Engineer: The target is an HTH lacI-type domain-containing protein from Pseudomonadota.

Target sequence: MNPTMTDVAKEAGVGVATVDRVINKRASVRPETAQRVLEAAENLGFRRAGLIRHRIDERMAGYRLGFILQKRSTHFYRALGEALIVAAQMQTAPHGKAIVEFLDELTPQHMVAKLHELSSKVDAIAIVAADHPQISQAIGQLSAQGTPVFALISDLTAEACAGYVGLDQRKVGRTAAWAISRLSSVPGKVGLMVGSHRYLCQEQAEISFRSYFREYAPEFQVLETLISLEDIHLAQVATLDLLKRHPDLVGIYVAGGGIEGVIQALQEGDGPPGLVTVCPDLTEITRQALIDGRVDMVISHPQEWMARRLVEVMSDAICAKGTKDSVQSILPFTTYTAANV

Starting minibinder: MERLDRLVERIARRLERRVRRYSVDADEAFSLYLTRIAESFVRNLRLYVEEESKTEDPEEIERTLEDLAEQMEDELEDRHYKYRRRRRRRRR

Analyst: All structures and binding outcomes here are computed predictions, with nothing measured experimentally.

Engineer: The first variant mutates the binder with Y33->D, R43->K, N44->M and L68->H. On the target, Y33 grazes H197, R43 pairs with D241, N44 meets A238, and L68 lies against L229, D231 and L234.

Analyst: It scores below the starting design, which remains the baseline. K43, M44 and H68 keep similar partners, but D33 sits near the target's like-charged E224, and binder residues I37, F41 and M72 lose hydrophobic contacts. Repulsion and a polar histidine among leucines may both contribute.

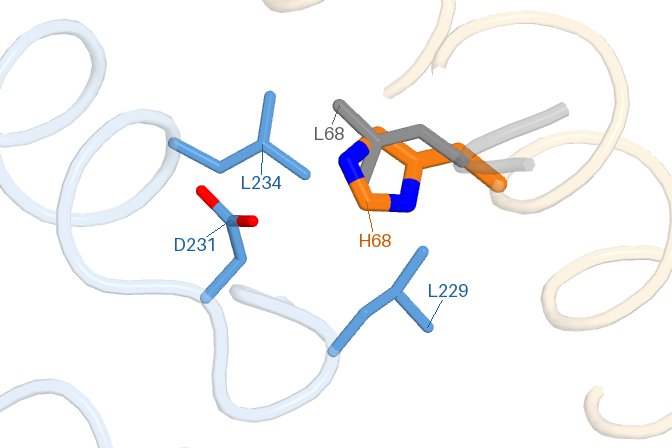
L68->H beside target L229, D231 and L234, with the old side chain gray, the new orange and target residues blue. The close-ups each come from a single predicted structure, whose polar contacts are dashed; only those that persist from model to model count as bonds in the text.

Engineer: What about N44->E, E52->T and R79->T? N44 rests on the target's A238, E52 brushes H233, and R79 leans on H197.

Analyst: The predicted loss is large. Neither threonine holds a steady contact. E44 still meets A238, but brings negative charge near the target's D241, a plausible penalty.

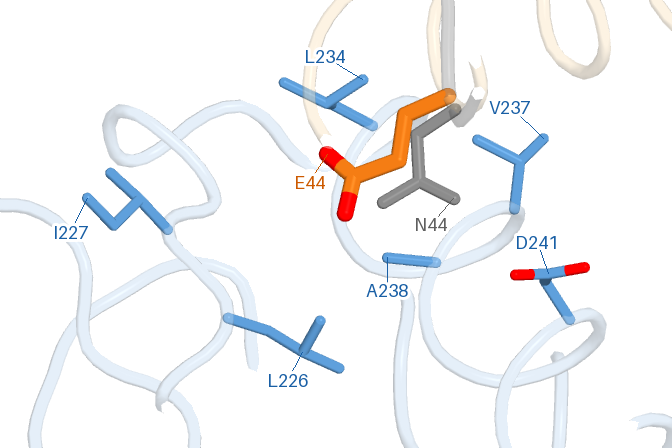
N44->E with target A238, D241 and their neighbors.

Engineer: Next come I37->Q, E52->Q and D78->H. I37 contacts target I227, E52 skims H233, and D78 forms a salt bridge with R198.

Analyst: This is predicted to improve binding, and all three mutations enter the baseline. Q37 hydrogen-bonds to the target's T225 backbone, Q52 to H233, and H78 to R198 and the H197 backbone. These bonds probably outweigh the lost salt bridge and packing, though no single mutation can be credited.

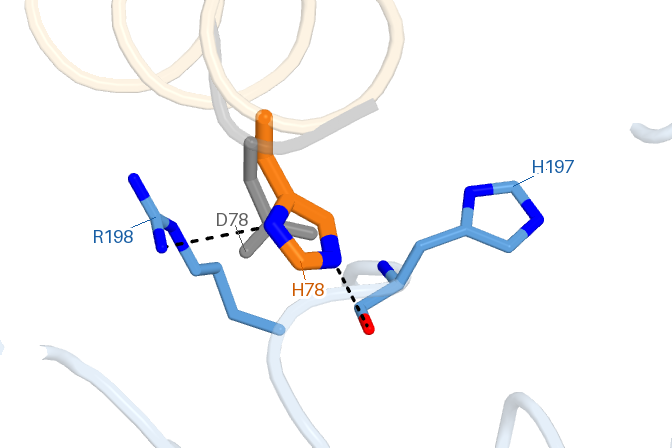
D78->H beside target H197 and R198.

Engineer: Now take Q52->H, L68->A, H78->K and K82->R. Q52 bonds to target H233, L68 covers L229 and L234, H78 grips H197 and R198, and K82 pairs with E203.

Analyst: It scores far below the baseline. K78 and R82 both pair with E203, but the hydrogen bonds from 52 and 78 vanish, and A68 hardly reaches the leucines. An extra salt bridge apparently cannot replace that close fit.

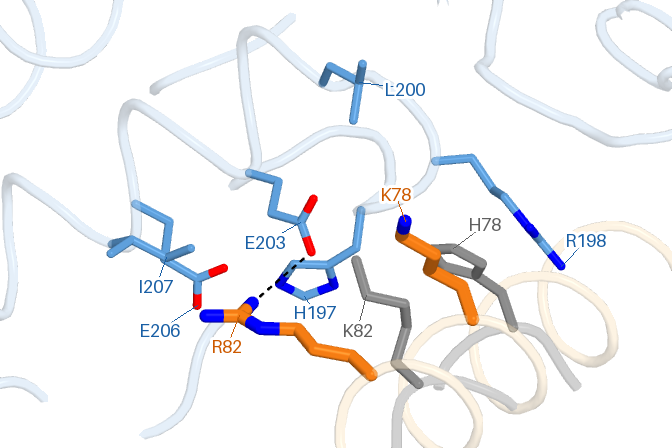
H78->K and K82->R near target H197, R198 and E203.

Engineer: How do R36->N, R43->S, Y48->F and R79->Q fare? The arginines pair with target E224, D241 and E203 respectively, while Y48 rests against H233.

Analyst: Predicted binding is essentially unchanged, so the baseline stays. N36 hydrogen-bonds to E224, F48 contacts H233 and L234, and S43 and Q79 make only glancing contact. Those salt bridges look dispensable, unless the new contacts compensate.

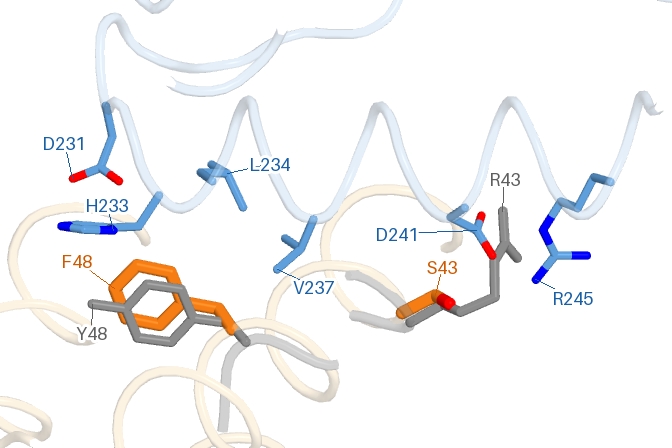
Y48->F and R43->S near target H233, L234, D241 and R245.

Engineer: Consider L47->N, Y48->K, D74->T and E75->R. L47 lies on target V237 and D241, Y48 on H233, D74 pairs with R198, and E75 hydrogen-bonds to S196 and H197.

Analyst: This is predicted to impair binding severely. No reliable bound arrangement emerges, so the new contacts are unknown. Removing hydrophobic surface while reversing a charge near the target's R198 could be responsible.

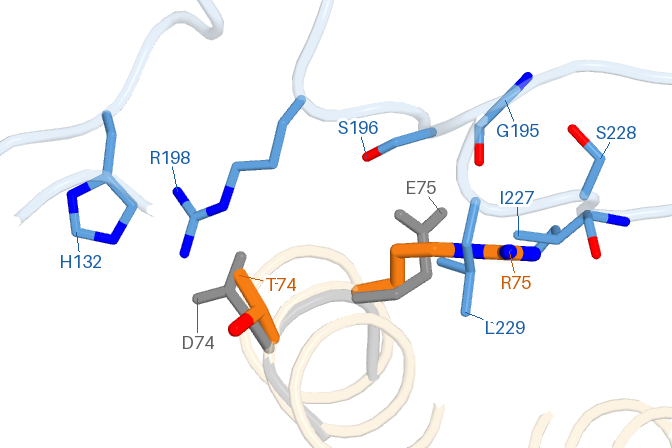
E75->R and D74->T overlaid on the baseline's pose, near target S196, R198 and I227.

Engineer: And N44->F, L68->M and D74->A? N44 touches target A238, L68 the patch around L229, and D74 its charged partner R198.

Analyst: It scores level with the baseline and is not kept. F44 spreads across L226, A238 and D241, M68 preserves leucine's contacts, and A74 rests against R198. Binder E75 now pairs with R198, perhaps covering for the missing aspartate.

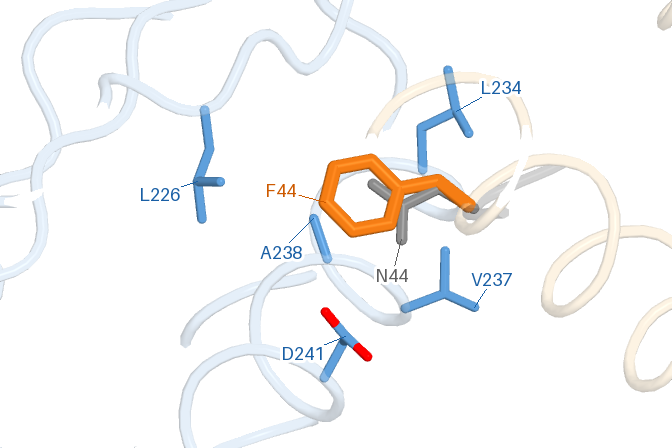
N44->F among target L226, A238 and D241.

Engineer: Then there are R43->Y, L45->D, T64->K and H78->Y. R43 pairs with target D241, L45 grazes L234, T64 grazes D231, and H78 bonds to H197 and R198.

Analyst: The variant underperforms in silico, although K64 gains a salt bridge to D231 and Y78 a hydrogen bond to E203. Y43 loses arginine's pairing, Y78 loses histidine's bonds, and D45 puts charge beside a leucine. The last two seem the likelier costs, since S43 was tolerated.

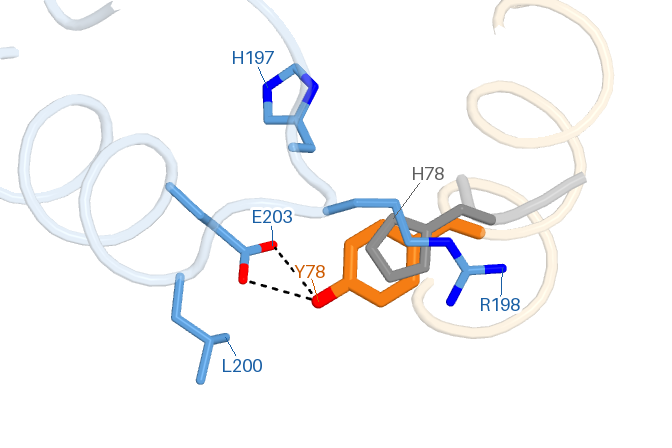
H78->Y beside target H197, R198 and E203.

Engineer: What happens with D74->Y, E75->W, R79->L and K82->Q? D74 pairs with target R198, E75 bonds to S196 and H197, and both basic residues pair with E203.

Analyst: A steep predicted loss follows. Y74 reaches T107, P108 and Q109, and W75 retains a bond to H197, but the bond to S196 and the salt bridges to R198 and E203 disappear. Aromatic bulk seems a poor substitute for polar complementarity here.

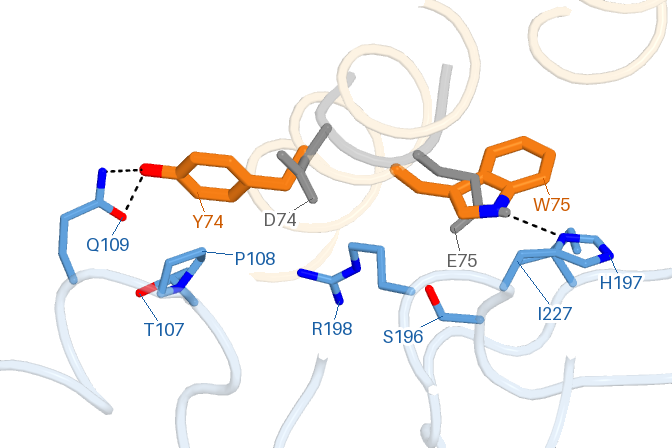
E75->W and D74->Y near target Q109, S196, H197 and R198.

Engineer: Suppose we make E51->A, M72->Q, E75->D and R79->K. E51 brushes target V237, M72 brushes I227 and L229, E75 nestles against S196, H197 and I227, and R79 contacts H197 and E203.

Analyst: That scores below the baseline. A51 and Q72 remain marginal, and K79 bonds to H197 but loses E203. D75 keeps hydrogen bonds to S196 and the H197 backbone without the packing, suggesting that glutamate's length matters alongside its charge.

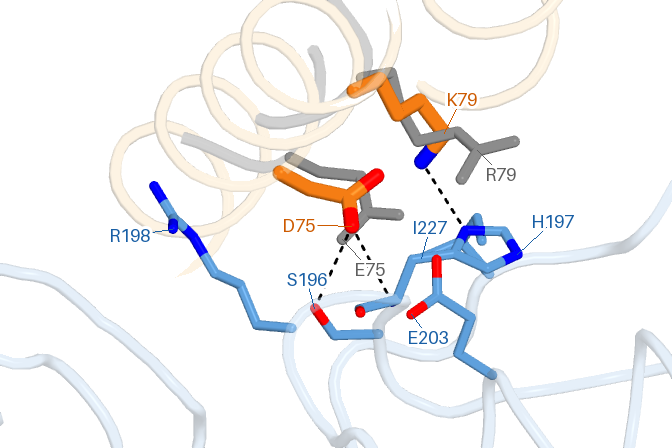
E75->D and R79->K near target S196, H197, E203 and I227.

Engineer: What of R43->E, Q71->L and D74->S? R43 and D74 form salt bridges with target D241 and R198, and Q71 touches L229.

Analyst: They are predicted to impair binding. L71 adds contact with L106, but both salt bridges go. Earlier variants tolerated losing each, so losing them together, or placing an acid near D241, may be the problem.

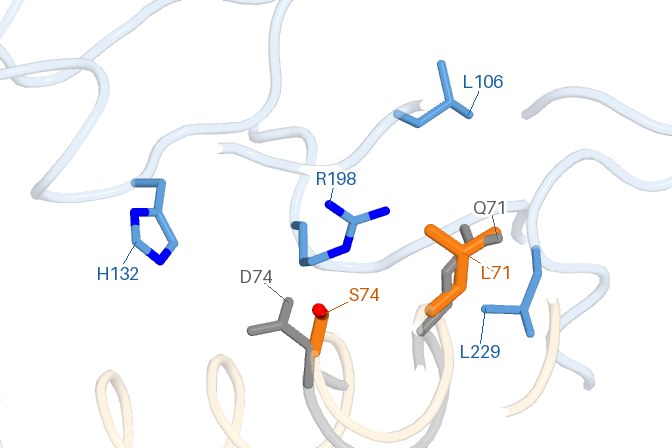
Q71->L and D74->S near target L106, R198 and L229.

Engineer: Next are R14->E, N44->H, D67->Y and Q71->L. R14 has no stable target contact, N44 meets A238, D67 skims T107, and Q71 meets L229.

Analyst: This outperforms the baseline in silico, and all four are carried forward. H44 hydrogen-bonds to the target's D241, Y67 lies on E105 and T107 and bonds to the L106 backbone, and L71 spans T107 and L229. E14 stays uninvolved. The broader interface probably helps, though L71 also appeared in the preceding loss.

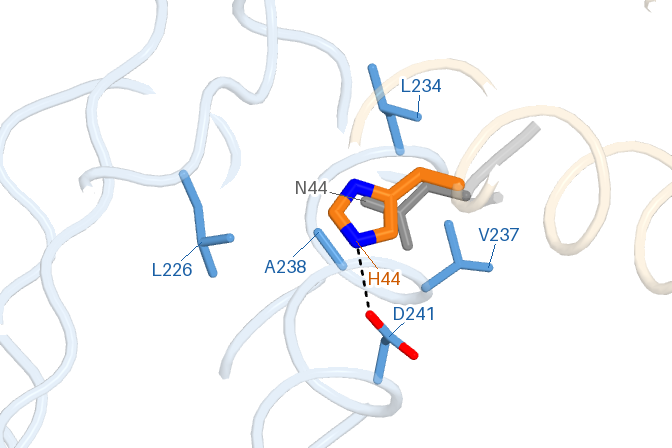
N44->H beside target A238 and D241.

Engineer: How about L32->G, P58->V and R79->H? Only R79 steadily touches the target, at H197 and E203.

Analyst: There is no clear predicted change, so the baseline stands. G32 and V58 make no lasting contact, while H79 trades the E203 salt bridge for a hydrogen bond to H197, apparently an even exchange.

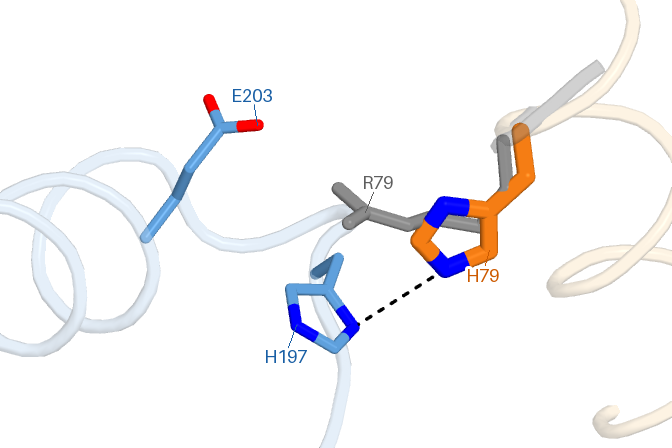
R79->H beside target H197 and E203.

Engineer: And R36->V, L45->S and Y48->L? R36 pairs with target E224, L45 just reaches L234, and Y48 rests on H233.

Analyst: The variant scores about the same and is set aside. V36 only grazes E224, S45 loses touch, and L48 contacts H233 and L234. Position 48 seemingly needs no aromatic ring, and the E224 salt bridge again looks optional.

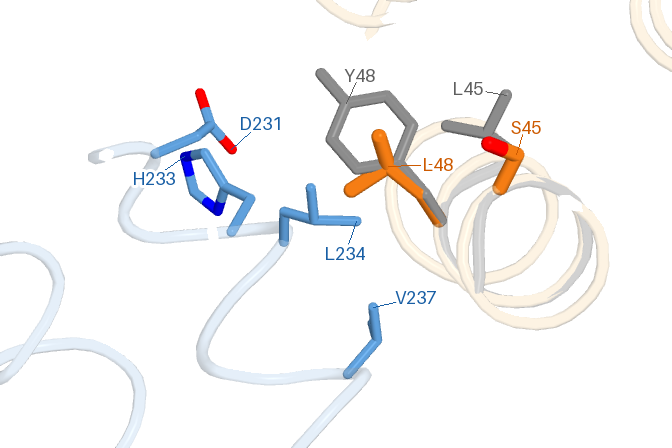
Y48->L and L45->S near target H233 and L234.

Engineer: Take R43->G, E70->R, D74->E and E75->K. R43 contacts target D241 and R245, E70 brushes T107 and Q109, D74 engages H132 and R198, and E75 bonds to S196 and H197.

Analyst: The result is a predicted loss. R70 pairs with E105 and E74 still pairs with R198, but the H132 bond goes and G43 loses contact. K75 gives up glutamate's hydrogen bonds and puts positive charge against R198, a likely contributor.

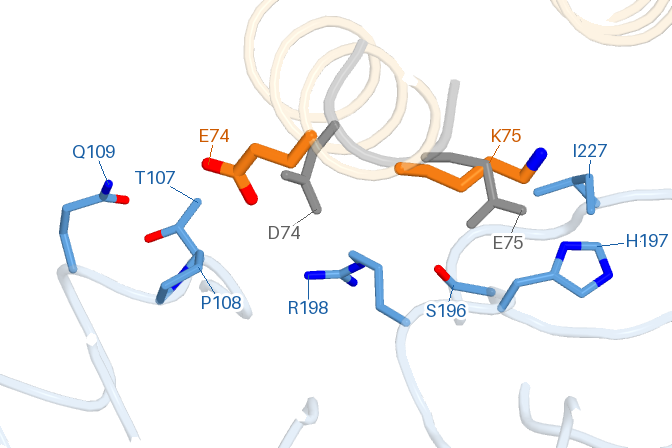
E75->K and D74->E near target P108, S196, H197 and R198.

Engineer: Which design comes out best overall?

Analyst: The one carrying R14->E, I37->Q, N44->H, E52->Q, D67->Y, Q71->L and D78->H. It scores above the start, with a confidently modelled interface.

Final sequence: MERLDRLVERIARELERRVRRYSVDADEAFSLYLTRQAESFVRHLRLYVEEQSKTEDPEEIERTLEYLAELMEDELEHRHYKYRRRRRRRRR

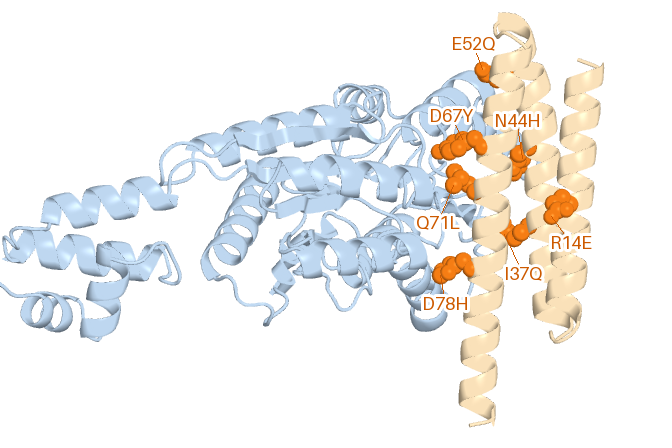
The final complex, with the target pale blue, the binder pale orange and side chains that differ from the start as orange spheres.

Engineer: What does this target want from a binder?

Analyst: The predictions favor hydrophobic packing surrounded by well-placed hydrogen bonds, delivered by the binder's second and third helices. Binder F41, L68 and L71 cover the target's L229 and L234 patch, and L47 covers V237. Methionine appears acceptable at 68, as do phenylalanine and leucine at 48.

The target's S196 to R198 loop favors binder E75 and H78, since every variant replacing either scores lower. Q37, H44, Q52 and Y67 add hydrogen bonds to the target's T225, D241, H233 and L106. Binder positions 36, 43, 74 and 79 can each give up a salt bridge in some combination.

The predictions argue against small or polar residues at 68, acids near the target's D241 or E224, positive charge at 75, and stripping the salt bridges to R198 and E203 together. Because mutations always come in groups, these preferences remain inferences.